Mutating a minibinder against a surface-adhesin protein E-like domain

The target is a surface-adhesin protein E-like domain-containing protein from Comamonadaceae.

Target sequence: MSPLRNALLAALLMAAQAHAQTDEEWLTIHGFPEDKAGDVVQINPTQIPWQNQFTMEVRVSRSTPRSSYRKHPYRSFKGVAVIDCSTQKGWYLSLNYYGEPAWQGPVTGREEYKENEAPVTFTGMPGEPARKLITASCKKR

Starting binder sequence: MSKDENKTKKEKILDEIEAFVDVYIDEYEETGNLDSLYDMLIVFREPMDEELLKIILKVLKRR

All structures and binding outcomes here are computational estimates, and none has been measured.

The first round changes binder Val23 to Asn and Glu46 to Leu. The variant is predicted to bind far less strongly than the parent sequence, the best design so far. In the parent, Val23, on the binder's second helix, nestles among target Lys132, Thr135, Ala136 and Lys139, while Glu46, on the third helix, lies near the like-charged target Glu34. The variant cannot be placed reliably, so its contacts are unknown. Burying a polar amide in place of valine is a plausible cost.

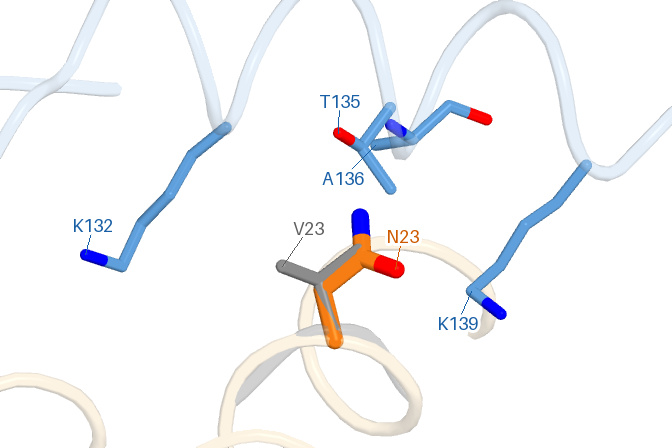
Val23 to Asn, overlaid on the parent's pose beside target Lys132, Thr135, Ala136 and Lys139, with the old side chain gray, the new one orange and target residues blue. The close-ups each come from a single predicted structure, whose polar contacts are dashed; the text follows the consensus of the predictions, so the two can differ.

From what the model says, changing Phe44 to Leu and Glu46 to Ile likely diminishes binding greatly. Phe44 only grazes target Leu27 and Thr28 in the parent. The variant sits differently, with Leu44 against target Leu12 and Ala16 and Ile46 against target Ala15. Binder Asp22 loses its salt bridge to target Lys139, and binder Arg45 leaves target Phe32. The new aliphatic side chains seem to favor a greasy stretch near the target's N-terminus at the expense of the original site.

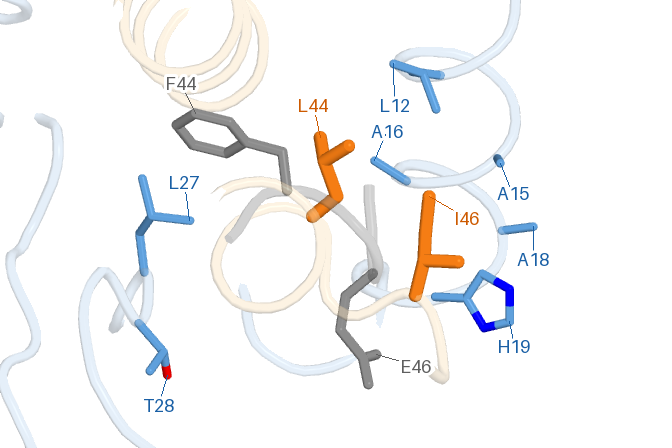
Phe44 to Leu and Glu46 to Ile, with target Leu12, Ala15, Ala16, Leu27 and Thr28.

Following mutation of Asp22 to Met and Glu27 to Asn, predicted binding is sharply reduced. In the parent, Asp22 pairs with target Lys139, and Glu27 with target Arg131 and Lys132. No dependable pose emerges for the variant, but neither neutral replacement can form a salt bridge, which suggests that this basic target helix needs acidic partners.

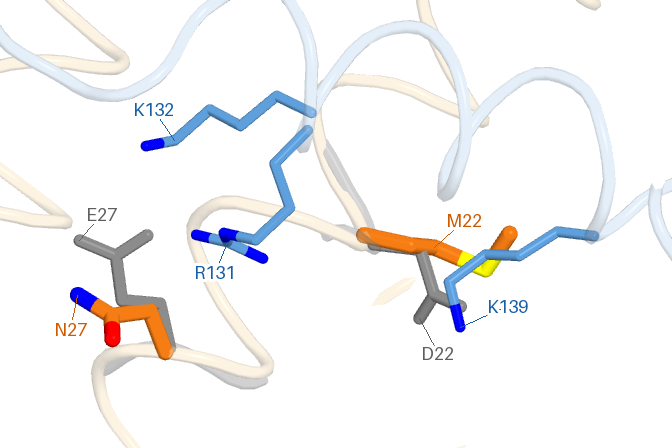
Asp22 to Met and Glu27 to Asn, overlaid on the parent's pose beside target Arg131, Lys132 and Lys139.

The next round assesses Ile13 to Lys, Glu16 to Met and Asp22 to Glu. This variant is predicted to bind more strongly than the parent sequence. Glu16 holds a charge against the nonpolar target residues Leu27, Ile43 and Pro45. Met16 keeps these neighbors and also reaches target Met56, Ser137 and Lys140. Where Ile13 rests on target Gln21 and Pro45, Lys13 lies along Leu27 and hydrogen bonds to the backbone of Asp23, Glu24 and Trp26. Glu22 still touches target Lys139, without the salt bridge. Methionine's fit to a hydrophobic site is an attractive explanation, though the mutations are not tested separately. All three are carried forward.

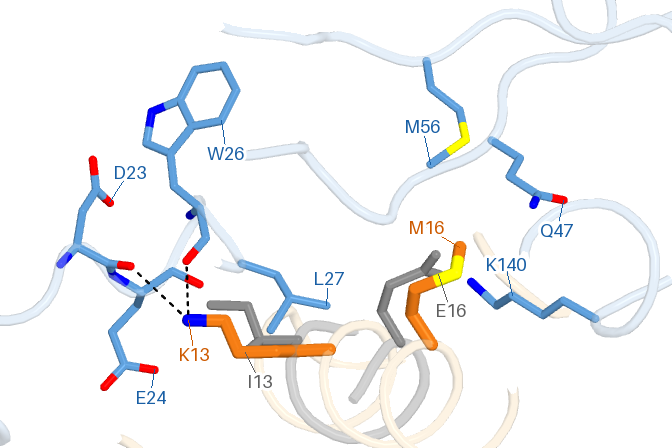
Glu16 to Met and Ile13 to Lys, with target Asp23, Glu24, Trp26, Leu27, Met56 and Lys140.

The model suggests that Ile17 to Trp, Tyr24 to Glu and Glu46 to Thr together weaken binding severely. Trp17 touches target Leu27 as isoleucine does, Glu24 adds a salt bridge to tyrosine's contact with target Lys132, and the new threonine meets target Gln21. However, the binder shifts, and its Lys13 loses hold of target Trp26 and Leu27. The bulky indole may be hard to accommodate, and the new ion pair does not appear to compensate.

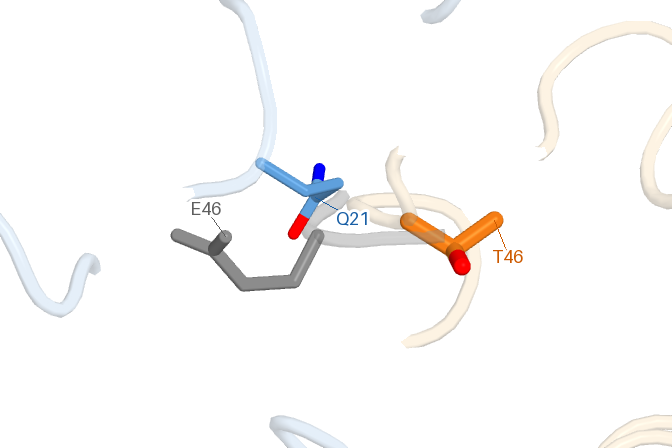
Glu46 to Thr near target Gln21, with the parent overlaid on the new pose.

With Lys12 to Arg, Glu22 to Lys and Glu46 to Thr, predicted binding is reduced. Lys12 hydrogen bonds to target Thr46, whereas Arg12 merely brushes that residue and Pro45. Lys22 stays against target Lys139, bringing two positive charges together. The binder's new threonine escapes the repulsion of target Glu34 but finds no stable partner. The lost hydrogen bond and the charge reversal are both plausible costs.

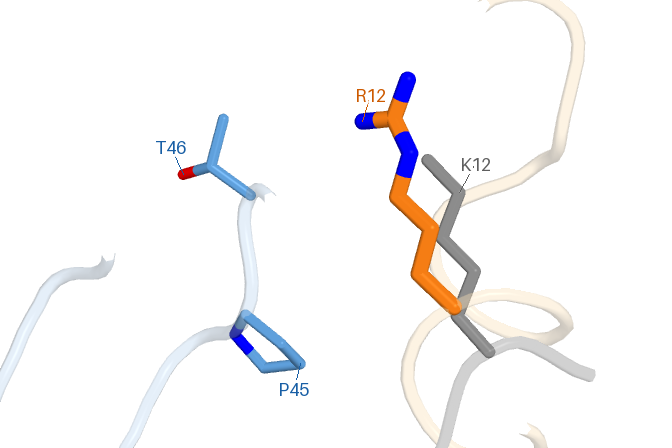
Lys12 to Arg, with target Pro45 and Thr46.

A variant with Ile17 to Val and Glu46 to Arg is expected to bind less strongly than the parent sequence. Val17 still touches target Leu27, with a smaller side chain. Arg46 turns the repulsion with target Glu34 into a salt bridge, but binder Arg45 loses its own bridge to that glutamate. The charge reversal thus appears to relocate an interaction without adding one.

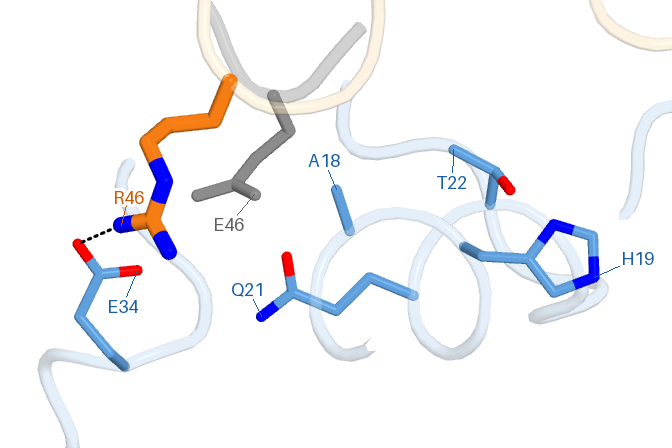
Glu46 to Arg, with target Glu34 and nearby His19, Gln21 and Thr22.

According to the model, Phe20 to Tyr with Phe44 to Lys likely diminishes binding. Tyr20 occupies the same site as phenylalanine, among target Ile29, Lys132, Leu133 and Ala136, but brings a hydroxyl into largely nonpolar surroundings. Lys44 trades the parent's contact with target Leu27 for hydrogen bonds to the backbone of Thr28 and Ile29, and the bridge from binder Arg45 to target Glu34 disappears. The new hydrogen bonds may not repay the cost of stripping water from polar groups.

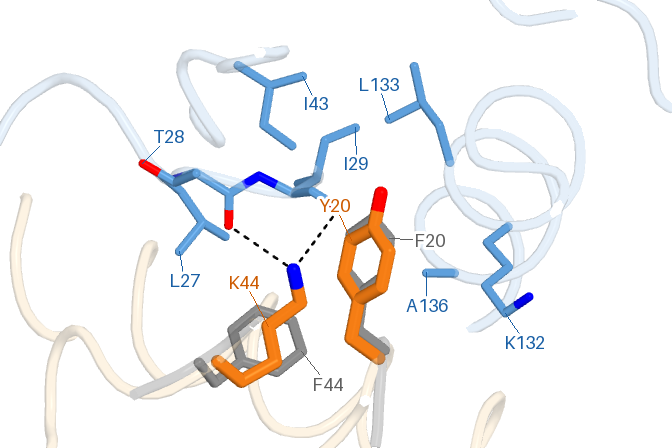
Phe20 to Tyr and Phe44 to Lys, with target Leu27, Thr28, Ile29, Lys132, Leu133 and Ala136.

When Phe20 to Tyr is paired with Phe44 to Ile, computed binding is reduced. Tyr20 here loses touch with target Leu133, and Ile44 only skims target Leu27 and Thr28. Keeping position 44 hydrophobic is therefore not enough in this combination. Both tyrosine variants also remove Phe44, so the cost cannot be assigned to either position.

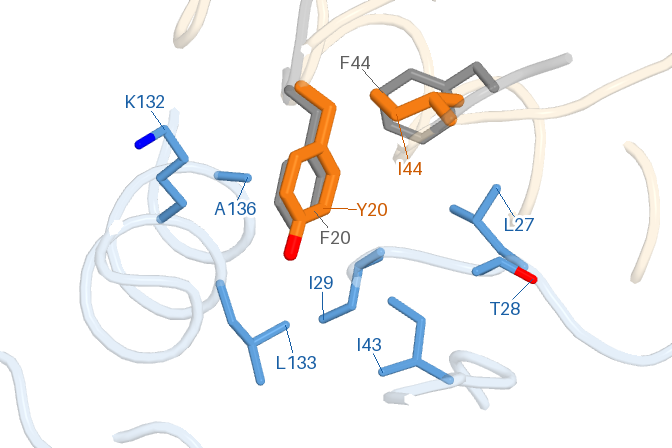
Phe20 to Tyr and Phe44 to Ile near target Leu27, Thr28, Ile29 and Leu133, with the parent overlaid on the new pose.

Another round assesses Glu22 to Pro and Glu27 to Phe, and the variant is predicted to bind far less strongly than the parent sequence. Pro22 gives up the contact with target Lys139. Phe27 lies against target Gly127, Glu128, Arg131 and Lys132 but cannot replace glutamate's salt bridges. The binder moves, drawing Met16 away from target Ile43 and Ser137. Proline lacks the amide hydrogen needed within a helix, so distortion may compound the loss of charge.

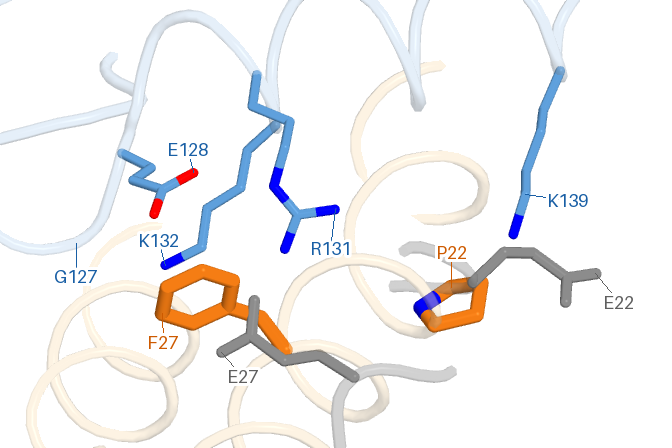
Glu22 to Pro and Glu27 to Phe, with target Gly127, Glu128, Arg131, Lys132 and Lys139.

By the model's estimate, Asp15 to Glu, Ile17 to Val and Tyr24 to Trp likely diminish binding. Each keeps its predecessor's partner on the target: Glu15 is marginally in reach of Lys140, Val17 meets Leu27, and Trp24 rests on Lys132. The pose shifts and binder Met16 leaves target Lys140, but the contacts offer no clear explanation.

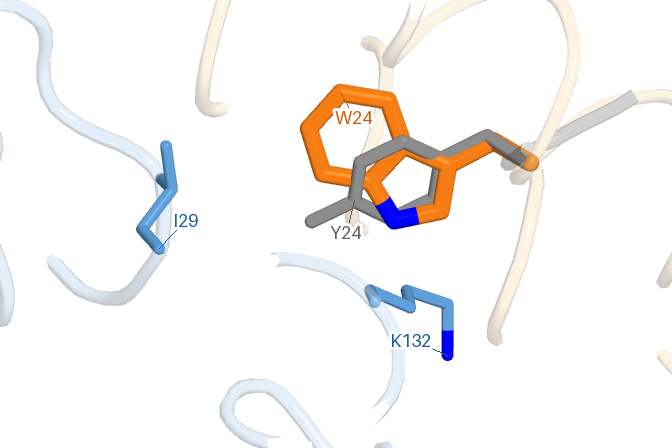
Tyr24 to Trp near target Ile29 and Lys132, with the parent overlaid on the new pose.

Following Lys13 to Arg, Ala19 to Gly and Glu46 to Ile, predicted binding is reduced. In a shifted pose, Arg13 keeps the backbone hydrogen bonds to target Glu24 and Trp26 but not Asp23, and Ile46 has no lasting partner. Gly19 lacks the methyl group that alanine sets against target Ala136. Glycine also destabilizes helices, so it may cost both packing and rigidity.

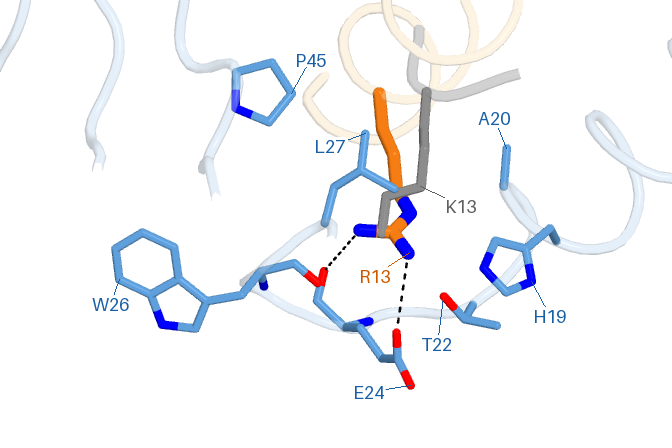
Lys13 to Arg near target Glu24, Trp26, Leu27 and Pro45, with the parent overlaid on the new pose.

The variant with Pro47 to Glu and Leu52 to Phe is predicted to bind more strongly than the parent sequence. Pro47, in the third helix, makes no consistent target contact, whereas Glu47 lies against target Leu27. Position 52, in the fourth helix, has no steady partner on the target before or after. Binder Lys13 now rests on target Pro45, having lost its bond to Trp26, and Met16 leaves target Lys140. The contacts alone hardly explain the gain; removing proline may regularize the helix, or phenylalanine may support the binder's fold. Both mutations are carried forward.

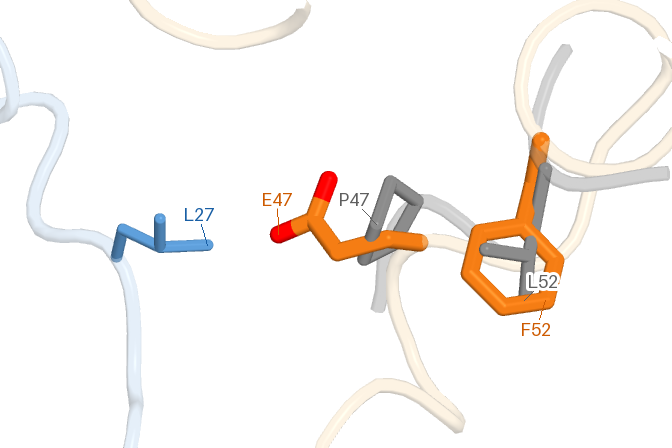
Pro47 to Glu and Leu52 to Phe, with target Leu27 and the parent overlaid on the new pose.

From what the model says, Lys13 to Tyr with Phe44 to Asn likely diminishes binding greatly. Tyr13 adds target Leu27 to lysine's contact with Pro45, and Asn44 stays beside Leu27 while hydrogen bonding to the backbone of Thr28. Yet the binder is displaced: Glu27 loses target Arg131, Ile42 loses target Phe32, and Val43 loses target Ile29. The local gains seem to come at the price of established contacts on both helices.

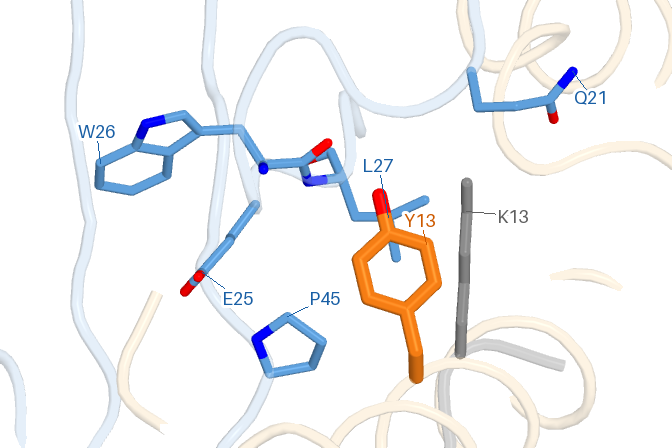
Lys13 to Tyr, with target Gln21, Trp26, Leu27 and Pro45.

After Ala19 to Asn and Glu22 to Asp, predicted binding is essentially unaltered. Asn19 retains alanine's contact with target Ala136 and adds hydrogen bonds to its backbone and to Arg141. Asp22 restores the salt bridge with target Lys139. Exposed polar bonds compete with water, and both new residues favor helices less than the old ones, which may cancel any benefit. The parent sequence is retained.

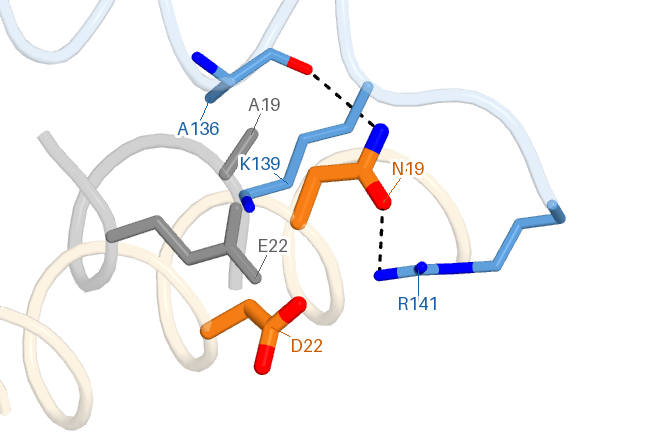
Ala19 to Asn and Glu22 to Asp, with target Ala136, Lys139 and Arg141.

With Tyr24 to Asp and Val43 to Phe, the variant is expected to bind far less strongly than the parent sequence. Asp24 replaces the ring's packing against target Lys132 with a salt bridge. Phe43 extends beyond valine's partner, target Ile29, to His30 and Gly31. The contacts do not reveal the cost, although this is the second acid at position 24 to accompany a large drop, hinting that the ring matters more than an ion pair.

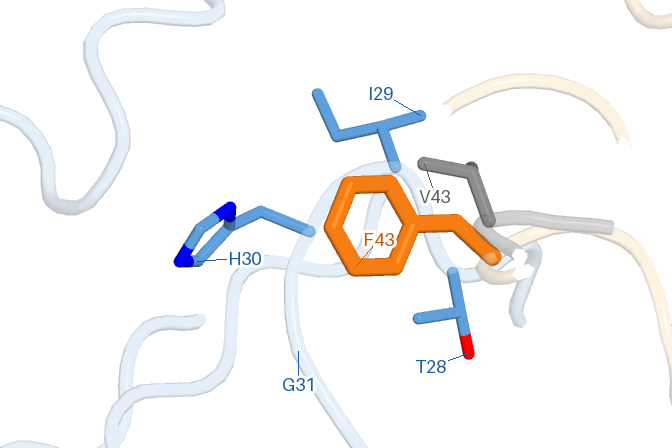
Val43 to Phe near target Ile29, His30 and Gly31, with the parent overlaid on the new pose.

The model indicates that Lys13 to Tyr, Phe44 to Met and Arg45 to Ser likely weaken binding severely. Tyr13 spreads from target Pro45 onto Gln21 and Leu27, but neither Met44 nor Ser45 holds a steady contact. The third helix thus loses Phe44's contact with target Leu27, along with Arg45's packing against Phe32 and salt bridge to Glu34. These losses plausibly outweigh anything the tyrosine adds.

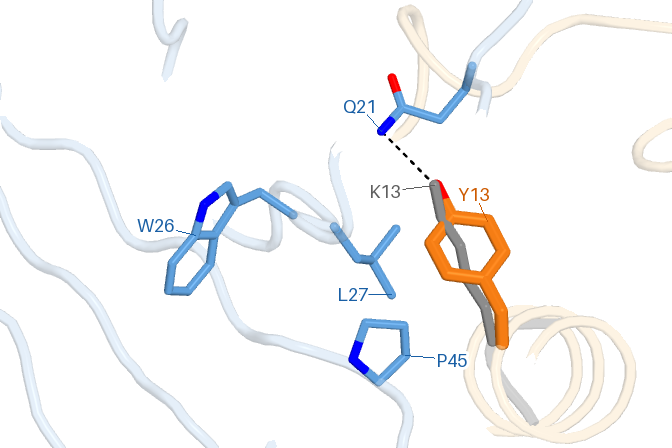
Lys13 to Tyr near target Gln21, Trp26, Leu27 and Pro45, with the parent overlaid on the new pose.

The best design overall combines Ile13 to Lys, Glu16 to Met, Asp22 to Glu, Pro47 to Glu and Leu52 to Phe. Its interface is modelled with confidence, and it is predicted to bind far more strongly than the starting binder.

Final binder sequence: MSKDENKTKKEKKLDMIEAFVEVYIDEYEETGNLDSLYDMLIVFREEMDEEFLKIILKVLKRR

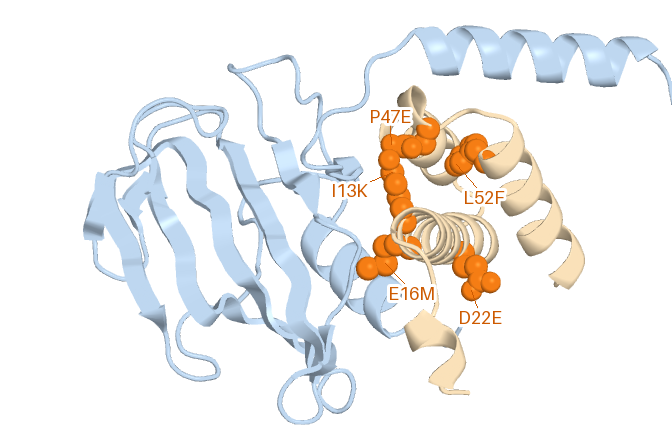
The final complex, with the target pale blue, the binder pale orange and side chains that differ from the start shown as orange spheres.

Because every round combines mutations, preferences at single positions remain inferences. The predictions favor a hydrophobic center on the binder's second helix: Met16 against target Leu27, Ile43 and Pro45, Ile17 against Leu27, Phe20 between Ile29 and Leu133, and Val23 beside Ala136. Around it they favor Tyr24 along target Lys132, Lys12 and Lys13 near target Thr46 and Pro45, and acids at binder positions 22, 26 and 27 facing target Arg131, Lys132 and Lys139. On the third helix, they favor Ile42 and Val43 against target Phe32 and Ile29, Phe44 and Glu47 beside target Leu27, and Arg45 paired with target Glu34.

The predictions disfavor proline or glycine in the second helix, loss of its acids, and trading aromatic rings for polar side chains. No variant replacing Glu46 fares better, despite its like-charged neighbor. Added hydrogen bonds and salt bridges are no guarantee of stronger predicted binding, particularly when the binder shifts and gives up contacts elsewhere.